# Mutations in a minibinder designed against a DUF3848 domain-containing protein

Target, a DUF3848 domain-containing protein from Eubacteriales (possibly one domain of it): MTGRECFLAAMNLLGEQEESAAYYEQFACGALNQLLANCLREINALRQAAGQEELRVSPQIQALEDALEADEAMVRECFPYGLAALLICDDDREKFNWLGTEFAMRLDRHCPAAQFAVKELY

Starting minibinder, 64 residues: MSEKEIFMAVALNFFIFMYRKRKADGLDGQMNFIPTDKEYDEAYEYFKSIGLEEPFVKFIKWFQ

In silico complex, binder last:
Amino acid sequence: MTGRECFLAAMNLLGEQEESAAYYEQFACGALNQLLANCLREINALRQAAGQEELRVSPQIQALEDALEADEAMVRECFPYGLAALLICDDDREKFNWLGTEFAMRLDRHCPAAQFAVKELY
Amino acid sequence: MSEKEIFMAVALNFFIFMYRKRKADGLDGQMNFIPTDKEYDEAYEYFKSIGLEEPFVKFIKWFQ
């Protein structure tokens, strides 16, 4: 999934059209890079399950046309919700809560191994 | 980093914190992450420990 595909899916979730989407687009790369960084544990859990080495640094994009370098199924199911939540996080509290909740629940369904981290959070 | 970008970072960290906390407490499946008083206190200490106390207080006043 490219950052562009994810951004378009997020705009559909928000019901946003061309002019409003142009406003959100300026934040989209930064928001996607924050998602990748904050999901590094989940990315590595899926890499380990696939027999791949762990990443020491999160994948990053430089433009929306770049691919999101993580598990395709996880990114396609989860990241549109996380991106949509981030883009409206200062605007619509109820949509933010709904989209963030969907993101977190979908992420957990893909990455059950990440659930051990309560002591690290607390 | 713009004010919006800081707000996004706090929001994301808050959702990840709340989801992982509720899952560990056996409360997964709740559809909103408005914190209880106990959850607020725990989140506040977390954000304080990572140097984001002030942005978190601003975010949570808006979110609640």
């Amino acid at each position: 999934m490219t950052g562009r595909e994810c951004f378009l899916a997020a705009m559909n979730l928000l019901g946003e059209q061309e002019e409003s989407a142009a406003y959100y687009e300026q934040f989209a790369c930064g928001a996607l890079n924050q998602l990748l960084a904050n999901c590094l544990r989940e990315i590595n859990a899926l890499r380990q399950a696939a027999g791949q080495e762990e990443l020491r640094v999160s994948p990053q994009i430089q433009a929306l046309e770049d691919a999101l370098e993580a598990d395709e199924a996880m990114v396609r199911e989860c990241f549109p919700y996380g991106l949509a939540a981030l883009l409206i996080c200062d605007d619509d509290r109820e949509k933010f809560n709904w989209l963030g909740t969907e993101f977190a629940m979908r992420l957990d369904r893909h990455c059950p191994a990440a659930q051990f981290a309560v002591k690290e959070l607390y | 980093m713009s004010e919006k970008e800081i707000f996004m970072a706090v929001a994301l960290n808050f959702f990840i914190f709340m989801y992982r906390k509720r899952k560990a407490d056996g409360l997964d499946g709740q559809m909103n992450f408005i914190p209880t008083d106990k959850e607020y206190d725990e989140a506040y200490e977390y954000f304080k420990s990572i140097g984001l106390e002030e942005p978190f207080v601003k975010f949570i006043k808006w979110f609640q």

The site was largely helical. In the starting model, the binder's first helix ran from target Phe27 and Asp90, across a nonpolar stretch around Leu86, Cys89 and Phe96, to the acidic Glu42 and Asp108. A binder loop lay beside target Asn97 and Thr101, and the binder's third helix covered the target segment from Cys89 to Arg93.

All structures described here were computational predictions, and all outcomes were calculated from their interfaces rather than measured. Each round compared one mutation with the running best, initially the starting design.

(1) F33L, in the binder loop, was predicted to be harmless but no improvement, and the starting design was retained. Leucine kept the backbone hydrogen bond to target Asn97, an interaction that needs no particular side chain. Target Thr101 lost its contact with this position and its hydrogen bond to the backbone of binder Met31, apparently at little cost.

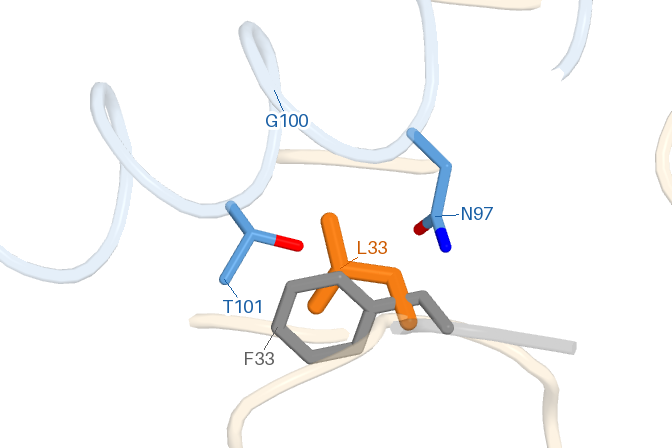
F33L near target Asn97, Gly100 and Thr101, with the old side chain in gray, the new one in orange and target residues in blue. The close-ups each come from a single predicted structure, whose polar contacts are dashed; the text goes by what most predictions agree on, which may be fewer bonds.

(2) The loop mutation D28L ranked higher and became the running best. The aspartate had made no persistent contact with the target, whereas leucine rested against target Met105 and Asp108. Binder Tyr19 also gained contacts with target Glu42 and Leu107, although the loop lost contacts with target Thr101. The benefit probably came from adding nonpolar packing and removing a negative charge near an acidic patch.

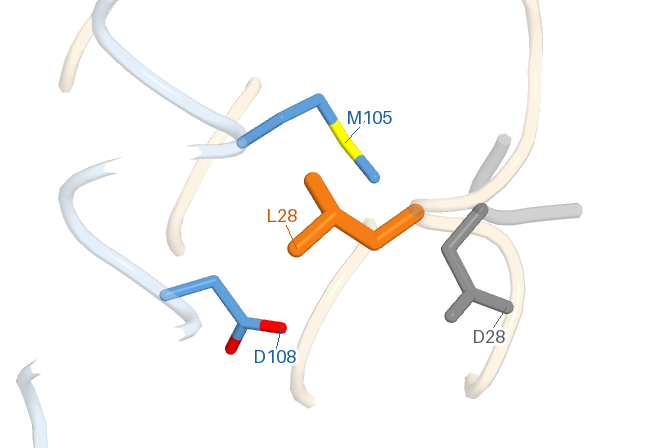
D28L with target Met105 and Asp108.

(3) K4Q, near the start of the first helix, was predicted to destabilize the complex and was dropped. Lysine had lain against target Phe27, donated a hydrogen bond to the backbone of Leu87 and formed a salt bridge with Asp90. The shorter, neutral glutamine held none of these, and binder Met8 lost contact with target Phe27 and Cys89. Both the reach and the charge of lysine seemed to matter.

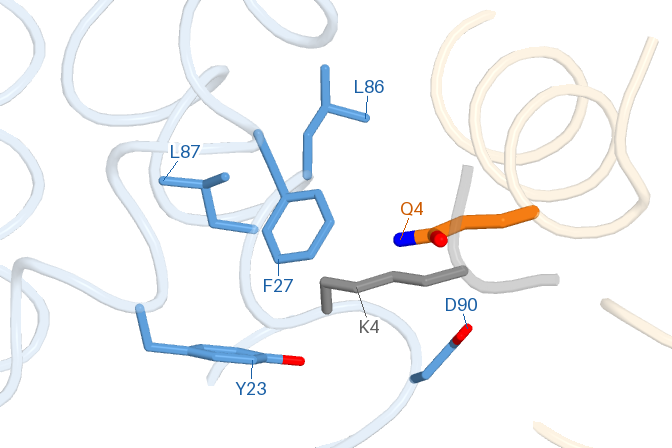
K4Q among target Tyr23, Phe27, Leu87 and Asp90.

(4) The calculation strongly disfavored M8E, one turn along the same helix. Methionine had occupied a nonpolar patch formed by target Phe27, Ala31, Leu86 and Cys89, of which glutamate reached only Leu86 and Cys89. Taking a carboxylate out of water without a compensating partner is costly, which probably added to the loss of packing. Methionine was retained.

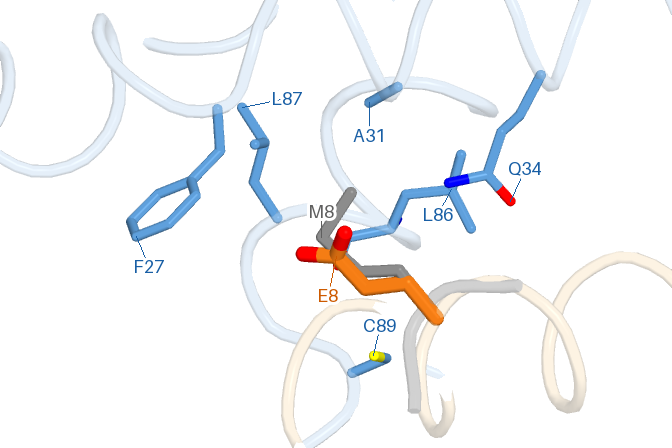
M8E beside target Phe27, Ala31, Leu86 and Cys89.

(5) Y19R, later in the first helix, ranked far lower and was discarded. Tyrosine had contacted target Glu42, Ala104, Leu107 and Asp108. Arginine formed salt bridges with both acidic residues but gave up Leu107, while binder Leu28 lost its target contacts and binder Phe33 its backbone hydrogen bond. Charge pairing apparently could not repay the loss of the ring and the disturbance to the loop.

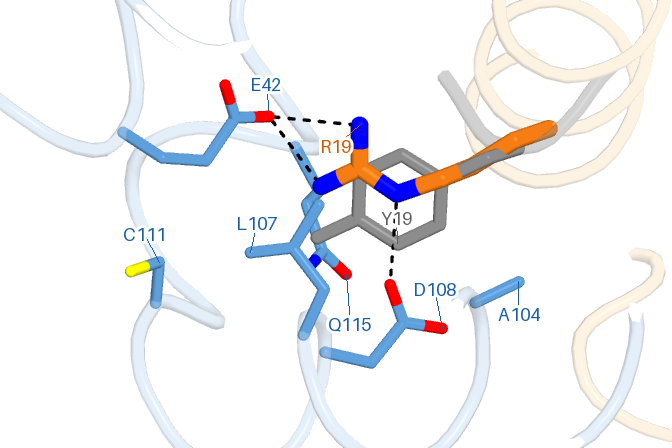
Y19R with target Glu42, Ala104, Leu107 and Asp108.

(6) L12A, in the middle of the first helix, was predicted to stabilize the complex and was carried forward. Leucine had touched target Gln34, Leu35, Asn38 and Leu86, and alanine kept only Leu86. However, binder Ile16 now reached target Asn38, binder Tyr19 hydrogen-bonded to target Asp108, and binder Met31 met target Thr101. A small, helix-favoring residue may have let its neighbors settle more closely against the target.

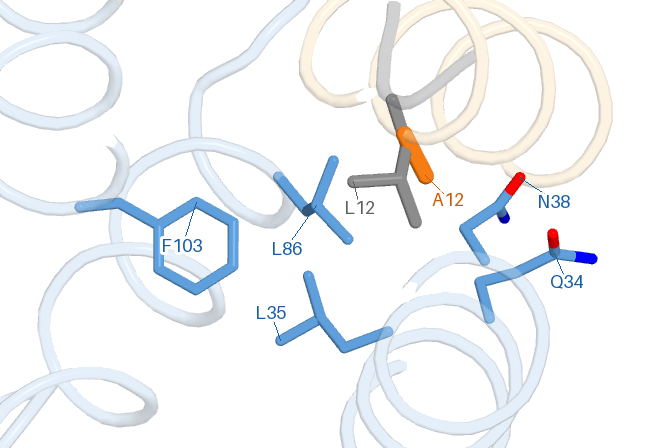
L12A facing target Gln34, Leu35, Asn38 and Leu86.

(7) Y19R, repeated on the design carrying Ala12, was predicted to be very harmful and was not kept. This time arginine preserved the packing against target Glu42, Ala104 and Leu107 and formed a salt bridge with Glu42, but it lost tyrosine's contact and hydrogen bond with Asp108. Together with round 5, this suggested that a rigid aromatic ring suited the site better than a flexible cation, despite the acidic surroundings.

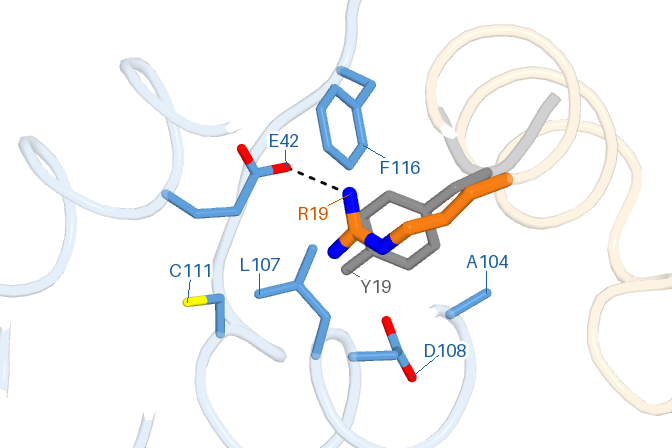
Y19R among target Glu42, Ala104, Leu107, Asp108 and Phe116.

(8) With K4F in the first helix, the binder was predicted to bind more weakly, so lysine stayed. Phenylalanine lay against target Phe27, Leu87, Cys89 and Asp90, but could supply neither the hydrogen bond to the Leu87 backbone nor the salt bridge to Asp90. As with glutamine, the loss of these polar interactions was the likely cause.

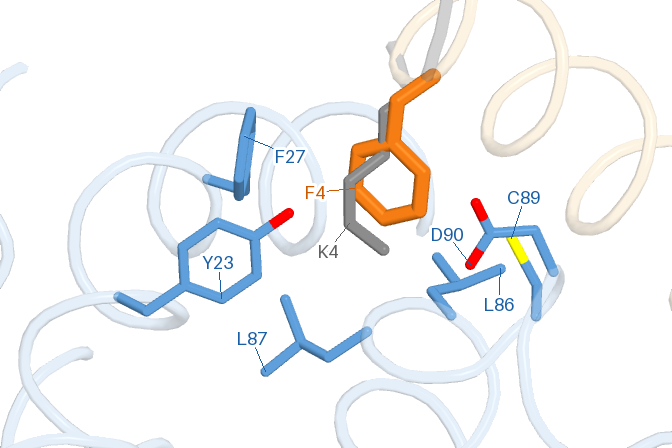
K4F near target Phe27, Leu87, Cys89 and Asp90.

(9) F15Y, in the first helix, was disfavored by the calculation and set aside. Phenylalanine had sat among target Ala85, Leu86, Phe96 and Gly100. Tyrosine exchanged the Ala85 and Gly100 contacts for Leu35 and Phe103 and hydrogen-bonded to the backbone of target Gly82, while binder Tyr19 lost its hydrogen bond to target Asp108. The new bond may not have offset the extra bulk and polarity in a mostly nonpolar pocket.

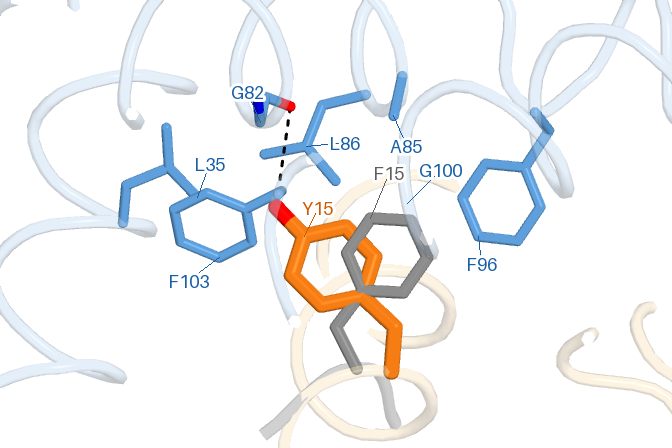
F15Y with target Leu35, Gly82, Leu86, Phe96 and Phe103.

(10) The first-helix mutation M8I was predicted to be helpful and entered the running best. Isoleucine kept the contacts with target Phe27, Ala31 and Leu86, though not Cys89. Binder Ala12 gained a contact with target Gln34, as did binder Phe63 with target Arg93. Unlike glutamate, isoleucine matched the nonpolar patch, and it may have done so with less flexibility to lose than methionine.

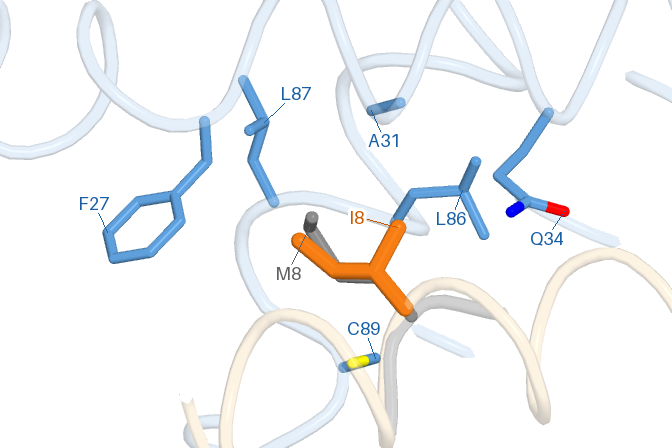
M8I beside target Phe27, Ala31, Leu86 and Cys89.

(11) E5A, early in the first helix, ranked lower and was not adopted. Glutamate had leaned on target Phe27, which alanine only grazed, and no other contact changed. The methylene groups of a charged residue can cover an aromatic ring, and alanine was probably too short to do the same.

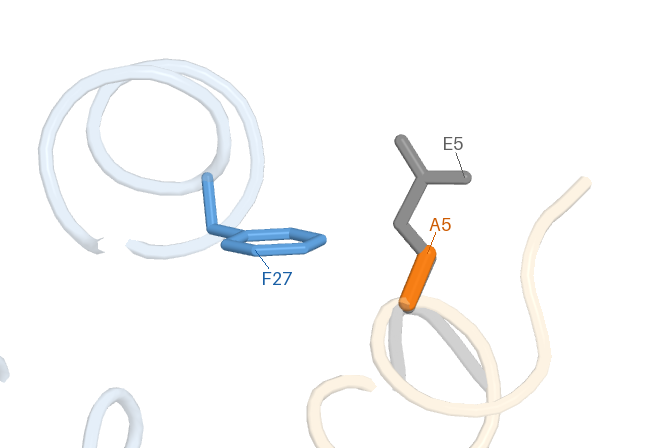
E5A next to target Phe27.

(12) The calculation favored F63L, in the third helix, and this variant became the running best. Phenylalanine had contacted target Arg93, Phe96 and Asn97, whereas leucine touched only Phe96. Binder Trp62 now also reached target Phe96, and binder Ile16 met target Cys39. The smaller side chain may have allowed better packing around it.

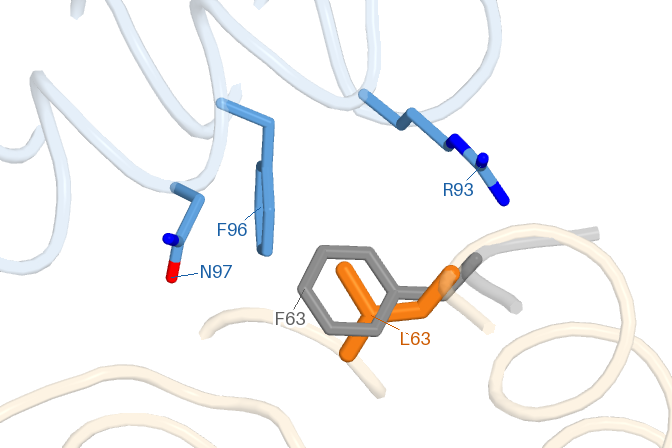
F63L with target Arg93, Phe96 and Asn97.

(13) Y19H, in the first helix, was predicted to weaken binding, and tyrosine remained. Histidine stayed against target Ala104 and Asp108, but lacked the contacts with Glu42 and Leu107 and the hydrogen bond to Asp108. Its smaller ring appeared unable to span the surface that tyrosine covered.

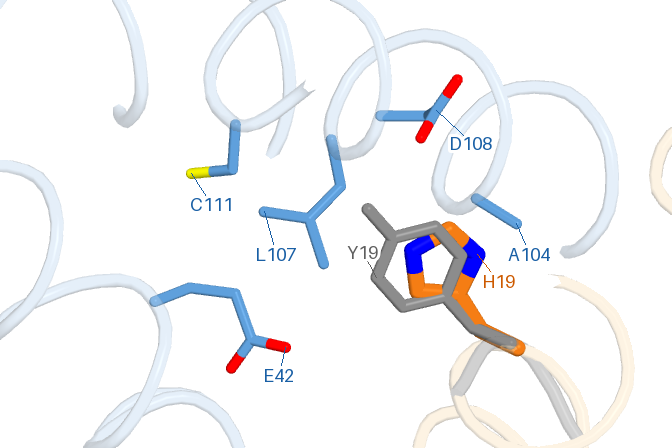
Y19H facing target Glu42, Ala104, Leu107 and Asp108.

(14) The variant carrying F15I in the first helix was predicted to bind more tightly and replaced the running best. Isoleucine retained target Phe96 and Phe103 while giving up Ala85, Leu86 and Gly100. Binder Ile16, Phe33 and Phe59 gained contacts with target Phe103, Phe96 and Cys89, respectively, although binder Trp62 parted from target Phe96. As at position 12, reduced bulk may have improved the fit of the surrounding interface.

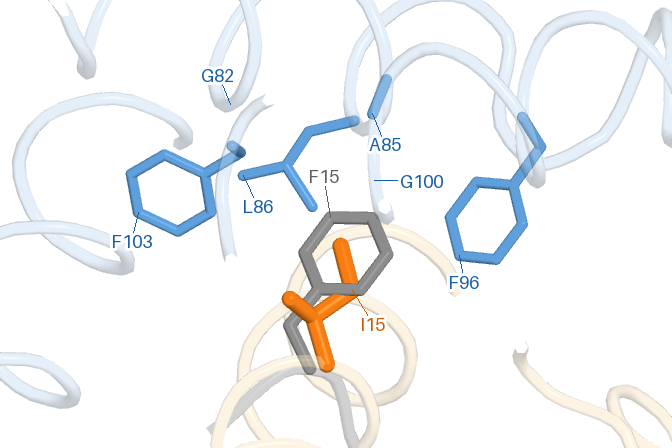
F15I among target Ala85, Leu86, Phe96, Gly100 and Phe103.

(15) L28Y, in the loop, was predicted to be harmful, so leucine was kept. Tyrosine still touched target Asp108, but both it and binder Met31 lost contact with target Met105. Since aspartate had not engaged Met105 either, packing against this methionine was a plausible source of leucine's advantage.

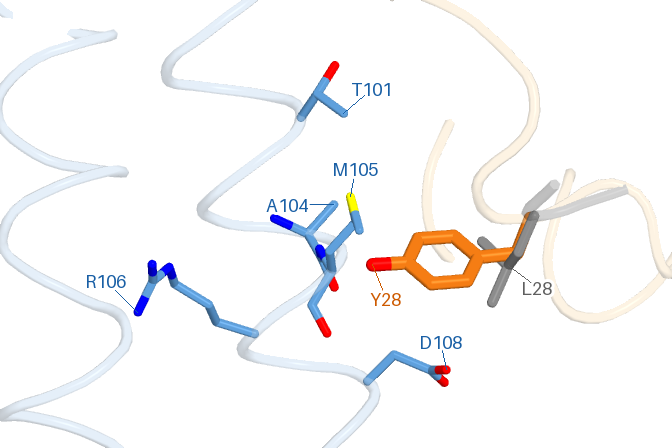
L28Y near target Ala104, Met105 and Asp108.

(16) The loop mutation F33L, repeated on the current running best, left the ranking essentially unchanged and was not carried forward. Leucine preserved the contacts with target Phe96, Asn97 and Gly100, lost Thr101 and added a backbone hydrogen bond to Asn97. In agreement with round 1, either nonpolar side chain seemed adequate.

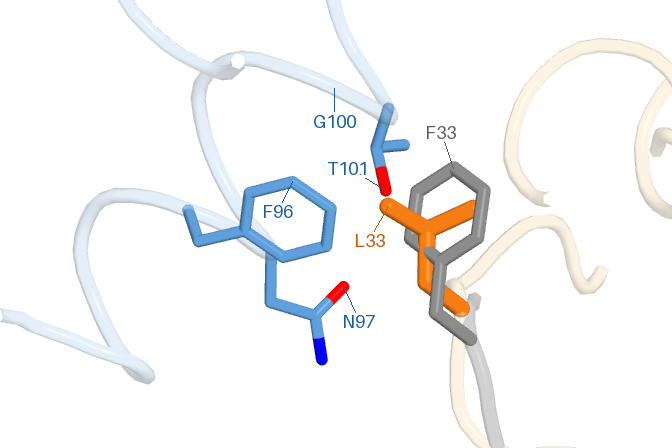
F33L with target Phe96, Asn97, Gly100 and Thr101.

(17) I15W, in the first helix, was predicted to destabilize the complex and was rejected. Tryptophan left target Phe96, lay against Gly100, Phe103, Ala104 and Leu107, and hydrogen-bonded to the Gly100 backbone. Meanwhile, binder Ala12 lost target Gln34, and binder Ile16 lost target Cys39 and Phe103. The large ring probably made its contacts at its neighbors' expense, consistent with the other aromatic residues tried here.

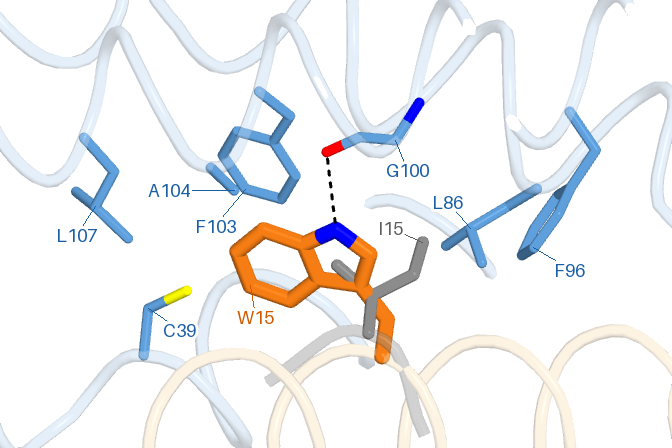
I15W beside target Phe96, Gly100, Phe103, Ala104 and Leu107.

The best design overall came from round 14. It combined M8I, L12A, F15I, D28L and F63L, ranked far higher than the starting design and had a confidently predicted interface.

Final sequence: MSEKEIFIAVAANFIIFMYRKRKADGLLGQMNFIPTDKEYDEAYEYFKSIGLEEPFVKFIKWLQ

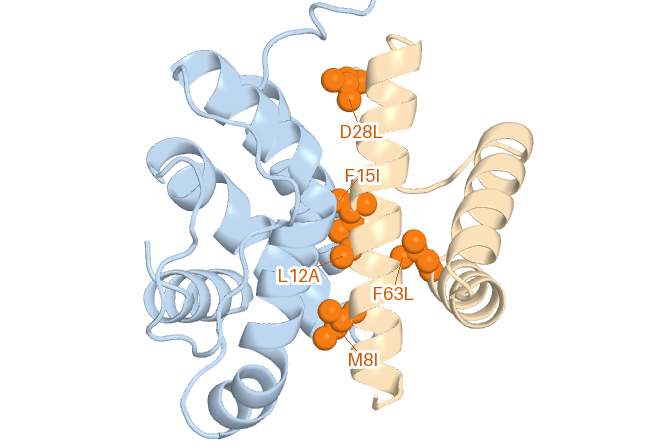
The whole final complex, with the target in pale blue, the binder in pale orange and side chains that differ from the start as orange spheres.

Against this target, the predictions favored a binder helix with a compact nonpolar center and polar anchors at both ends. At one end, binder Lys4 supplied a long, positive side chain for target Asp90 and the Leu87 backbone, while binder Glu5 covered target Phe27. In the center, binder Ile8, Ala12 and Ile15 suited the surface formed by target Ala31, Leu86, Phe96 and Phe103. At the other end, binder Tyr19 offered a ring to target Ala104 and Leu107 and a hydrogen bond to Asp108. Binder Arg20 and Lys23 formed salt bridges with target Glu42 and Asp108, respectively, but were never varied.

Outside that helix, the calculation preferred leucine at binder position 28, against target Met105, and at position 63, against target Phe96. It accepted phenylalanine or leucine at binder position 33. Binder Trp62, also unvaried, covered the target segment from Cys89 to Arg93. The binder choices that the predictions disfavored were an uncharged residue at position 4, truncation to alanine at 5, an acidic residue at 8 or 28, arginine or histidine at 19, and excess bulk at 12, 15, 28 or 63, even where the larger side chain itself touched more of the target.